# Reading a nanobody interface on a Neobacillus protein

The target is a cytoplasmic protein from Neobacillus, or possibly one domain of it: MKKLEISGHAAIGGRVKAEEVRVKGILKVAKDCETEIFKAESQFIIGGLLNAEHIEIQIYGECTAKEIGCQTIKVKYESFHSSGGFEIKGLLTAETINIVLRFGSSKAEEIGGGKITVKRKKNSLFPFGKETGSLQTKVIEGDDIYLENTTADIVRGNKIKIGPGCIIGTVEYRTDFQQDPDSTVKTVSGTK

The starting binder is a nanobody: QVQLQESGGGLVQAGGSLRLSCAASGRTSSINAMGWYRQAPGKERELVATIARNGFRRYADSVRGRFTIARDNAKNTVYLQMNSLNPEDTAVYYCNANEGLSWFSRGDGYWGQGTQVTVSS

The predicted pose of the binder on its target:
């Protein structure tokens, strides 16, 4: 299959294998989704693995997968819907992970990548400093890691910068560690 | 704990192929990444390839396009297909299994005893 484009509602009971998947409506896949390019501008539920080279997600409502594996993933939020977000039941792995948090909460059990960037975008529509979005995970492991508004038990990496709004149990770094004063890290250790 | 058993090494002429296998046993439910590292005499151990539980693969630049890693989660076994071998591939190849994703070569996780691969010209 060259291209699968969803503008309405589609439910696929089996696997999806395509060169490109584009979701502008609601896509449910009961099993795995394998593609080169996955672009979603709305909702999807993938019951198994989402495996692609390049993933772009613009969150509007619920986006879930059991696990995600790719070369690059970019996530942003364009909705004022506070209950929207992504949920990955297990692993998110990629060489490059770029997440821009805006509203709602998002989850993954474990995140691994070469370069991991999680930034917050302040919402100017809430003049009293309302929350801009959050990420919750147990473990983050990578080469270069920058986090904002992230709660994690463990962050391991080579170069780690903890930005504002983070609550981290343990940081284990190899060469470089920096922490913003508007964050909490309980334990920090350098490694061999 | 986890035990790893490698097999499939040996002597091969340049341009040839070998397939390595590594079976994990014991408490394997916590394993995220499995993979292969190699160490040539006088050199540090280096990453060859890893594969995560979800099938995501990472290769060293020196082997990309020539080596293929695969994993059978039901058998807790990882395979390394090595094609177009050259003398620079000569090393002891070690299987590794890790609860993390093995992005750092820090001695974390479980290691096999190693299997010798020798590529003659």
């Amino acid at each position: 299959m060259k291209k699968l484009e969803i503008s309405g509602h589609a439910a696929i009971g089996g696997r999806v294998k395509a060169e490109e998947v584009r979701v502008k409506g609601i896509l449910k896949v009961a099993k795995d989704c394998e593609t080169e390019i996955f672009k979603a501008e709305s909702q999807f539920i993938i019951g198994g693995l989402l495996n692609a080279e390049h993933i772009e997600i613009q969150i509007y409502g619920e986006c879930t997968a059991k696990e995600i594996g790719c070369q690059t993933i970019k996530v942003k939020y364009e909705s004022f819907h506070s209950s929207g977000g992504f949920e990955i039941k297990g692993l998110l792995t990629a060489e490059t992970i770029n997440i821009v948090l805006r509203f709602g909460s998002s989850k993954a059990e474990e995140i691994g990548g070469g370069k991991i960037t999680v930034k917050r975008k302040k919402n100017s529509l809430f003049p009293f400093g309302k929350e801009t979005g959050s990420l919750q995970t147990k473990v983050i492991e990578g080469d270069d890691i920058y986090l904002e508004n992230t709660t994690a038990d463990i962050v391991r990496g080579n170069k780690i910068k903890i930005g504002p709004g983070c609550i981290i149990g343990t940081v284990e770094y190899r060469t470089d560690f920096q922490q913003d004063p508007d964050s909490t890290v309980k334990t920090v250790s350098g490694t061999k | 704990q986890v035990q790893l058993q490698e097999s499939g090494g040996g002597l091969v002429q340049a341009g040839g192929s070998l397939r390595l296998s590594c079976a994990a046993s014991g408490r394997t439910s916590s394993i995220n990444a499995m993979g292969w590292y190699r160490q040539a005499p006088g050199k540090e151990r280096e990453l060859v390839a890893t594969i995560a539980r979800n099938g995501f693969r990472r290769y060293a630049d020196s082997v990309r396009g020539r080596f293929t890693i695969a994993r059978d989660n039901a058998k807790n076994t990882v395979y390394l297909q090595m094609n177009s071998l050259n003398p620079e591939d000569t090393a002891v190849y070690y299987c590794n299994a890790n609860e993390g994703l093995s992005w750092f070569s820090r001695g974390d996780g479980y290691w096999g005893q190693g299997t010798q691969v020798t590529v003659s010209s």

The site consists mostly of β-strands. The target's Leu49, Leu91, Thr93 and several glycines offer packing surfaces among the acidic Glu67, Glu95, Glu109, Glu110, Glu141 and Asp143, while its Arg156 and Arg174 add positive charge. The nanobody approaches mainly through CDR2 and CDR3. Numbering is sequential along each chain and follows no antibody scheme.

All structures and binding outcomes here are computed rather than measured.

## 1. Positions 54 and 56

We change asparagine 54 to aspartate and phenylalanine 56 to tyrosine, both in CDR2. Asn54 lies against target Leu49 and Glu67 and hydrogen-bonds to Thr93 and the Ile68 backbone; Phe56 covers target Cys70, Thr93, Ala94 and Glu95.

The pair is predicted to diminish binding sharply, and no reliable pose emerges. Aspartate may suffer from losing a hydrogen-bond donor and bringing negative charge beside Glu67, though tyrosine could contribute.

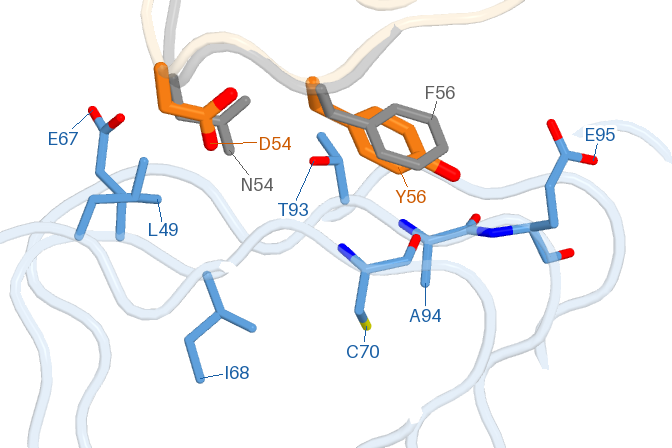
Asparagine 54 to aspartate and phenylalanine 56 to tyrosine, overlaid on the earlier pose near target Glu67 and Thr93, with old side chains gray, new ones orange and target residues blue. These views use one predicted model apiece and draw its polar contacts as dashes; only those that persist from model to model count as bonds in the text.

## 2. Position 32

In CDR1 we change asparagine 32 to glycine, removing a side chain that only grazes target Leu91 and Glu110.

The calculation disfavors this design and cannot place it confidently. Such faint contacts explain little; glycine may loosen the loop.

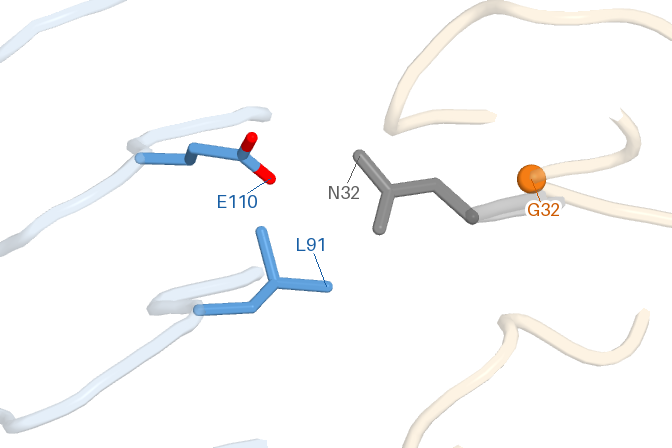
Asparagine 32 to glycine, beside target Leu91 and Glu110.

## 3. Positions 54 and 58

Next come asparagine 54 to threonine and arginine 58 to isoleucine in CDR2. Asn54 hydrogen-bonds to target Ile68 and Thr93, and Arg58 forms a salt bridge with target Asp143.

Predicted binding is essentially unchanged, so the starting design remains the current lead. Thr54 keeps the Thr93 bond and adds a backbone bond to target Asn51, while Ile58 finds no lasting partner. A small, neutral hydrogen-bonding residue seems acceptable at 54, and the salt bridge dispensable, unless the effects cancel.

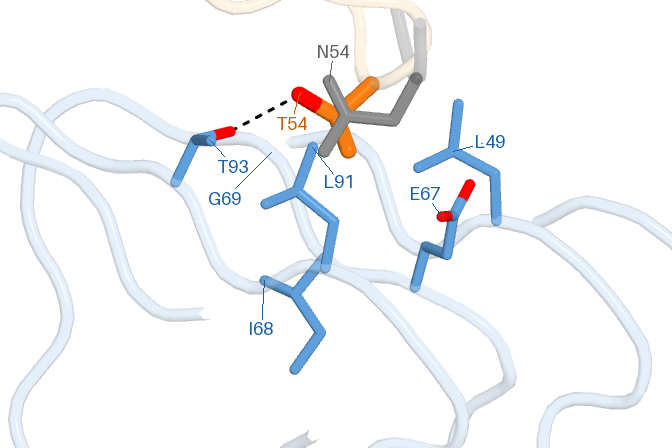
Asparagine 54 to threonine, among target Leu49, Glu67, Ile68 and Thr93.

## 4. Position 103

In CDR3 we change tryptophan 103 to serine. The indole rests on target Glu95 and Gly112 through Gly114.

The calculation is indifferent, and the change is not kept. Ser103 makes no stable contact, but the pose shifts and binder Arg53 and Arg64 pair with target Glu110 and Glu53, respectively, which may compensate.

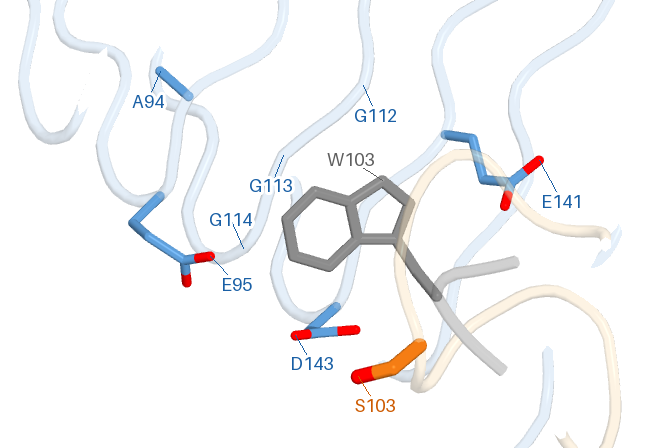
Tryptophan 103 to serine, near target Glu95 and Gly112 through Gly114.

## 5. Positions 54 and 106

This design combines asparagine 54 to aspartate with arginine 106 to asparagine. Asn54 sits against target Glu67, and Arg106 in CDR3 lies near the like-charged target Arg156.

It is strongly disfavored by the calculation, with no dependable pose. Aspartate 54 is shared with design 1, making it the likelier cause, although neither design isolates it.

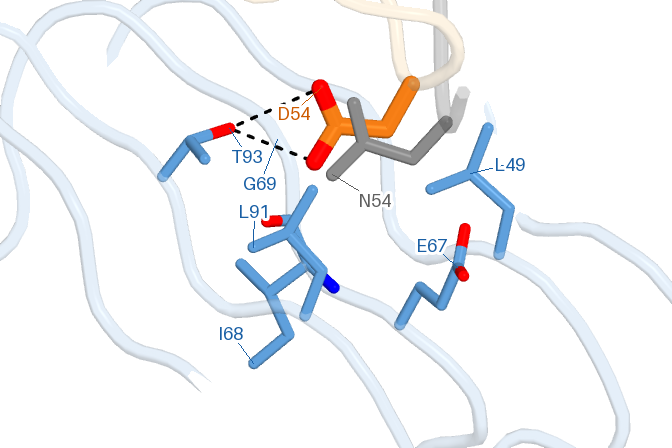
Asparagine 54 to aspartate, near target Glu67, Ile68 and Thr93.

## 6. Position 104

We change phenylalanine 104 to histidine, replacing a CDR3 ring that contacts target Glu141, Gly142, Gly157 and Asn158.

Modelled binding stays about level, and the current lead stands. In a shifted pose, His104 hydrogen-bonds to target Glu95 and Asp143, perhaps offsetting the lost packing.

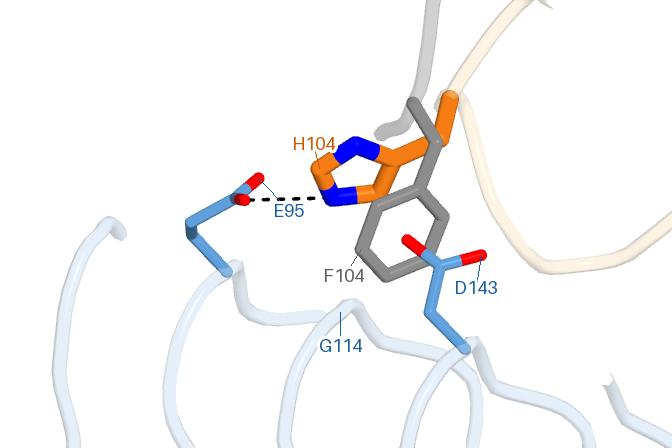
Phenylalanine 104 to histidine, with the old binder overlaid on the new pose near target Glu95 and Asp143.

## 7. Positions 32 and 55

Here we change asparagine 32 to lysine and glycine 55 to serine. Asn32 brushes target Leu91 and Glu110; Gly55 in CDR2 has no regular partner.

Together they are predicted to boost binding greatly, and this becomes the current lead. Lys32 lies along Leu91 and forms a salt bridge with target Glu109, while Ser55 stays unengaged. Binder Leu101 also gains a backbone hydrogen bond to Glu110. Lysine's hydrocarbon stem and charged tip plausibly suit a leucine bordered by acids, but the two changes are not separated.

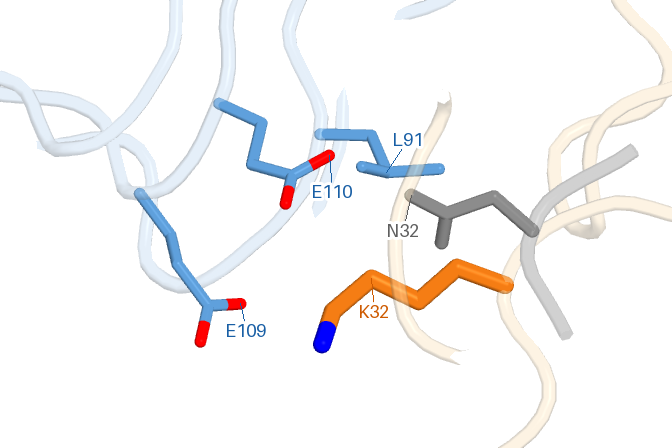
Asparagine 32 to lysine, beside target Leu91, Glu109 and Glu110.

## 8. Positions 52 and 101

The changes are alanine 52 to valine in CDR2 and leucine 101 to phenylalanine in CDR3. Ala52 just reaches target Leu91, while Leu101 nestles against Leu91 and Thr93.

The calculation heavily disfavors the pair. Val52 remains marginal and Phe101 spreads toward target Ile111, Gly112 and Glu141, but binder Asn54 loses its Ile68 bond and Leu91 contact. The added bulk may unseat CDR2.

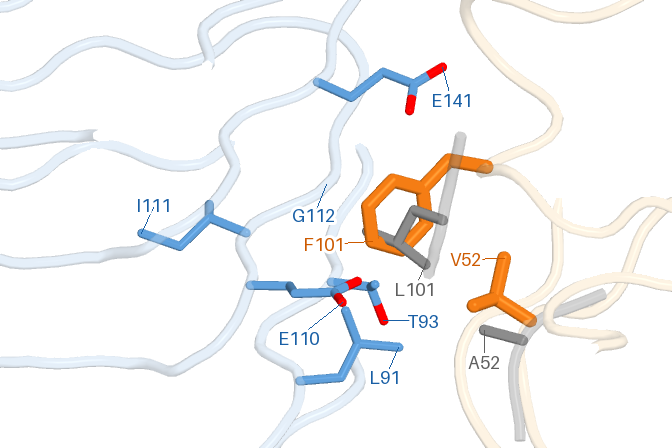
Alanine 52 to valine and leucine 101 to phenylalanine, near target Leu91, Thr93 and Glu110.

## 9. Positions 54 and 105

We change asparagine 54 to tyrosine and serine 105 to glutamate. Asn54 bonds to target Ile68 and Thr93, and Ser105 in CDR3 skims target Arg156.

This is predicted to diminish binding severely, leaving no trustworthy pose. Tyrosine may be too large for the asparagine's niche, though the glutamate's share is unknown.

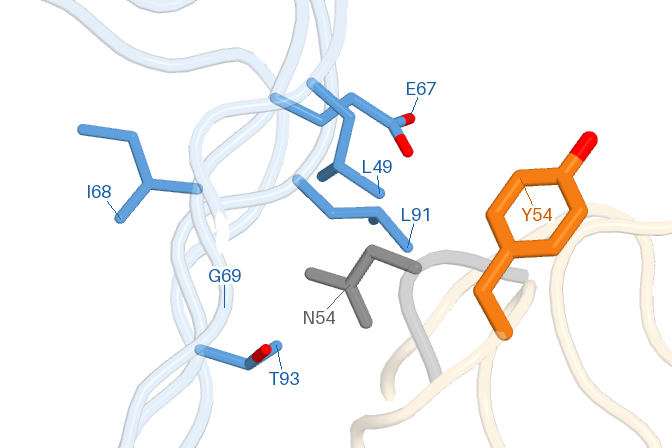
Asparagine 54 to tyrosine, overlaid on the earlier pose near target Ile68, Leu91 and Thr93.

## 10. Position 104

Now we change phenylalanine 104 to arginine. In the current lead, the ring meets target Gly142, Arg156, Gly157 and Arg174.

Arginine is strongly disfavored by the calculation. It reaches target Glu172 for a salt bridge but sits close to Arg156; repulsion and lost ring packing probably outweigh the gain.

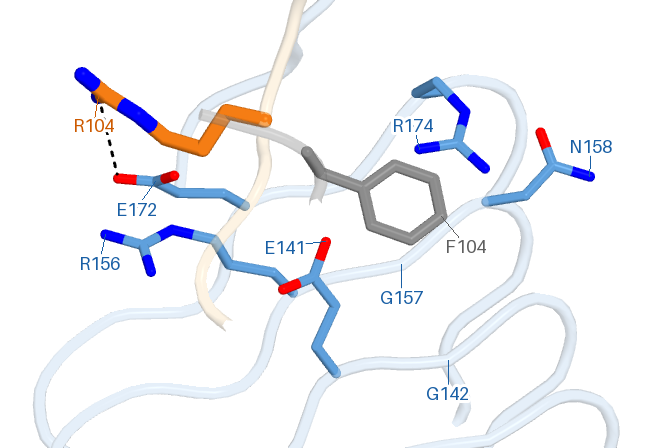
Phenylalanine 104 to arginine, near target Arg156, Glu172 and Arg174.

## 11. Positions 55 and 106

This design changes serine 55 to tyrosine and arginine 106 to proline. Neither old residue holds a persistent target contact.

The combination is predicted to boost binding, and both changes enter the current lead. Tyr55 leans on target Leu49; Pro106 stays free, but neighboring binder Ser105 settles against target Arg156. New hydrophobic contact, a stiffer CDR3, or both could be responsible.

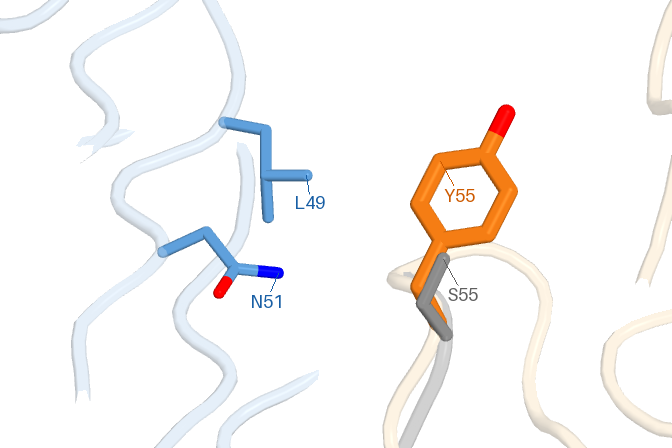
Serine 55 to tyrosine, beside target Leu49 and Asn51.

## 12. Positions 101 and 103

We change leucine 101 to threonine and tryptophan 103 to arginine. Leu101 contacts target Leu91, Thr93 and Glu110, and Trp103 covers target Gly112, Gly113 and Glu141.

The calculation disfavors this by a wide margin. Thr101 keeps Thr93 but leaves Leu91, Arg103 pairs with target Asp143, and binder Lys32 loses its Glu109 bridge. The new ion pair apparently cannot repay these losses.

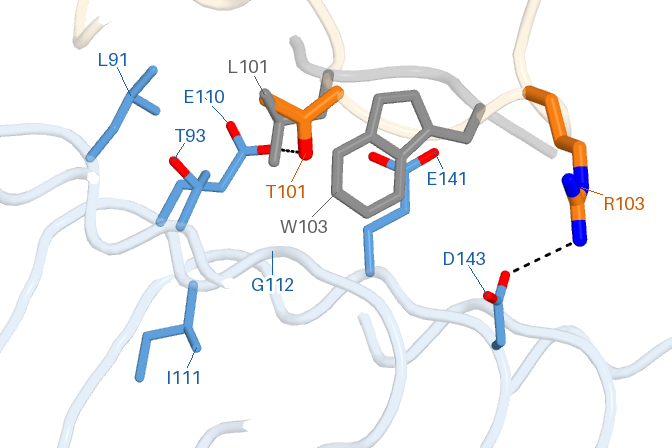
Leucine 101 to threonine and tryptophan 103 to arginine, near target Leu91, Thr93 and Asp143.

## 13. Position 104

Here the change is phenylalanine 104 to tyrosine. The ring lies among target Glu141, Gly142, Arg156, Gly157, Asn158 and Arg174.

Tyrosine is favored by the calculation and joins the current lead. It preserves most of that packing and the backbone bond to Glu141 while adding a hydrogen bond to target Asp143. Since the hydroxyl is the only chemical difference, that bond is the likely reason.

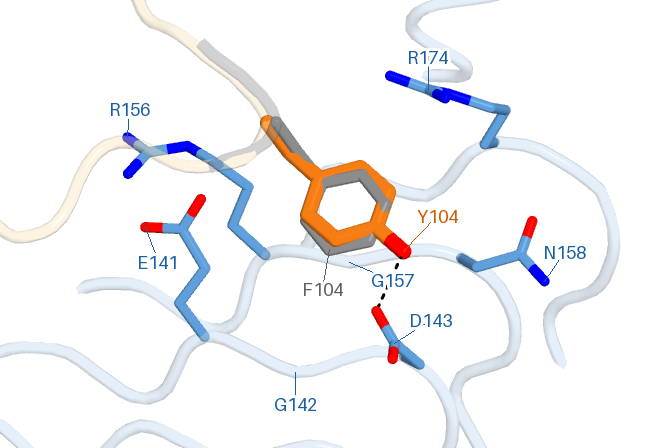
Phenylalanine 104 to tyrosine, among target Glu141, Asp143, Arg156 and Arg174.

## 14. Positions 101 and 104

We change leucine 101 to valine and tyrosine 104 to valine. Leu101 touches target Leu91, Thr93 and Glu110, while Tyr104 spans the patch around target Asp143 and Arg156.

These changes are predicted to diminish binding greatly. Val101 loses Glu110, and Val104 retains only target Gly157 and Arg174. The shorter side chains probably underfill their sites.

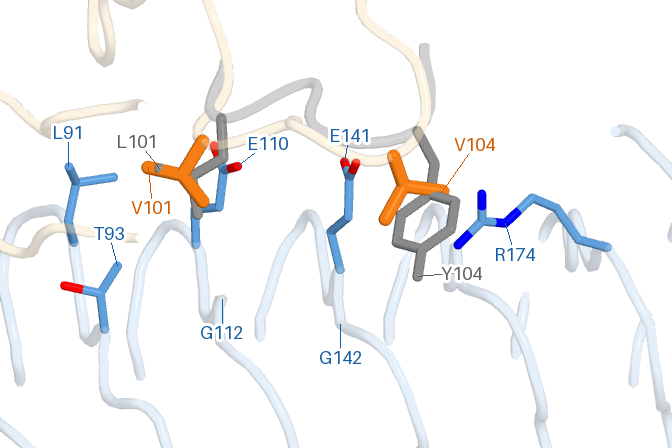
Leucine 101 to valine and tyrosine 104 to valine, near target Leu91, Thr93 and Arg174.

## 15. Positions 101 and 104

At the same sites, by target Leu91 and Asp143 respectively, we change leucine 101 to isoleucine and tyrosine 104 to glutamate.

The design is heavily disfavored by the calculation. Ile101 leaves Leu91 and Thr93, and Glu104 puts negative charge near Asp143. Repulsion and altered branching could both matter.

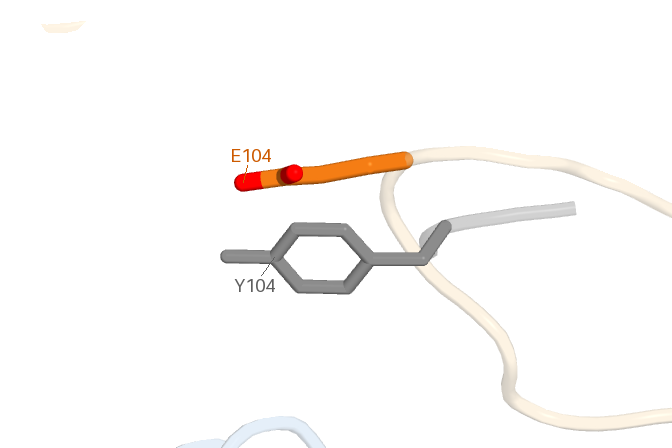
Tyrosine 104 to glutamate, with the old binder overlaid on the new pose.

## 16. Positions 55 and 104

Next are tyrosine 55 to arginine and tyrosine 104 to aspartate. Tyr55 rests on target Leu49, and Tyr104 hydrogen-bonds to target Asp143.

Binding is predicted to diminish steeply, and the pose moves. Arg55 keeps Leu49 and pairs with target Asp32 but approaches target Arg15; Asp104 pairs with target Arg174 but approaches Asp143. Each attraction thus seems to bring a repulsion, on top of losing a ring.

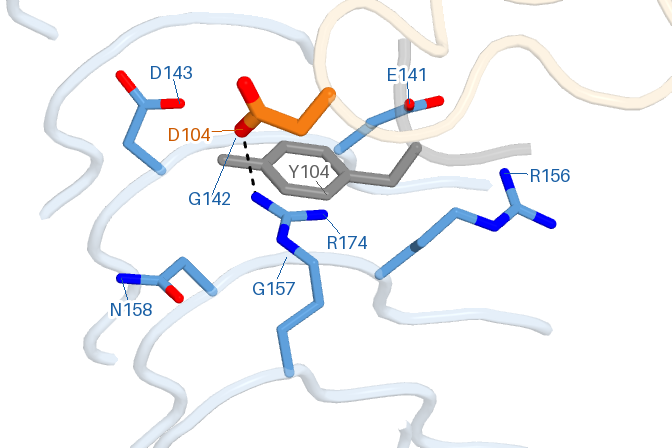
Tyrosine 104 to aspartate, near target Asp143, Arg156 and Arg174.

## 17. Positions 54 and 56

We change asparagine 54 to valine and phenylalanine 56 to valine. Asn54 bonds to target Ile68 and Thr93, and Phe56 covers target Thr93 through Glu95.

The calculation strongly disfavors the pair and finds no convincing pose. Valine can supply neither the amide's hydrogen bonds nor the ring's broad face, and either loss might explain this.

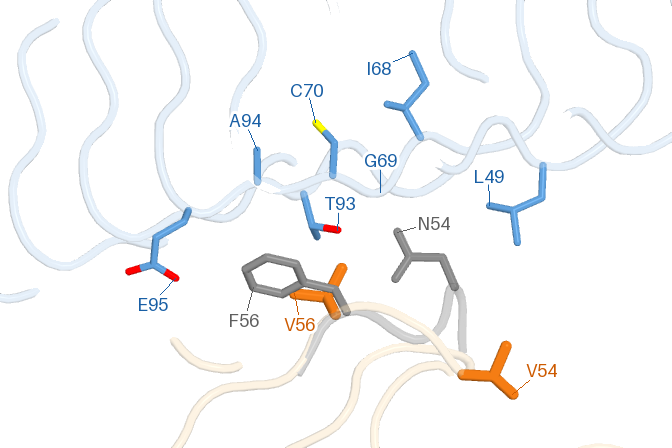
Asparagine 54 to valine and phenylalanine 56 to valine, overlaid on the earlier pose near target Ile68, Thr93 and Glu95.

## What the target wants

Design 13 is the best overall, with predicted binding far above the start: QVQLQESGGGLVQAGGSLRLSCAASGRTSSIKAMGWYRQAPGKERELVATIARNYFRRYADSVRGRFTIARDNAKNTVYLQMNSLNPEDTAVYYCNANEGLSWYSPGDGYWGQGTQVTVSS

It carries asparagine 32 to lysine, glycine 55 to tyrosine, phenylalanine 104 to tyrosine and arginine 106 to proline, and its interface is modelled with confidence.

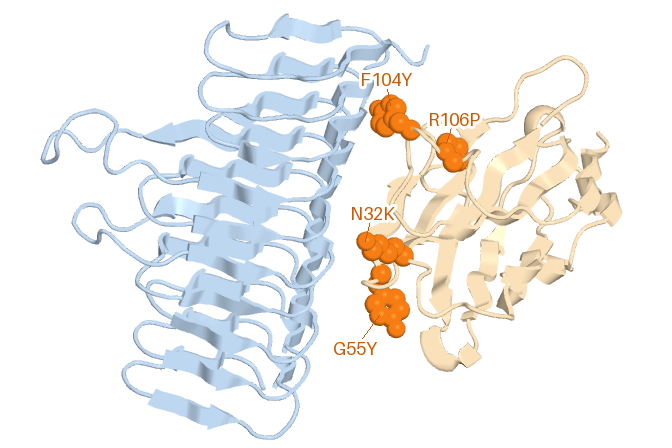
The final complex, with the target pale blue, the binder pale orange and side chains differing from the start as orange spheres.

In CDR1 and CDR2, the predictions favor a binder with Lys32 reaching across target Leu91 to Glu109 and Glu110, a small neutral hydrogen-bond donor at 54, and aromatic rings at 55 and 56 over target Leu49 and Thr93 through Glu95. Binder Arg53 and Arg58 pair with target Glu67 and Asp143, though Arg58 appears replaceable.

In CDR3, they favor leucine at 101 against target Leu91 and Thr93, backbone hydrogen bonds to target Glu110 and Glu141, and a ring at 104, preferably tyrosine bonding to Asp143. Binder Trp103 covers the target's glycines, although the starting design tolerates its loss by shifting. Any benefit of binder Pro106 is probably indirect.

The predictions argue against arginine at 104. On the less direct evidence of paired changes, they also discourage acids or valine there, aspartate, tyrosine or valine at 54, and reshaping Leu101. On this surface of mixed charges, a new salt bridge appears to be a poor trade when it costs a well-seated ring and lands beside a like charge.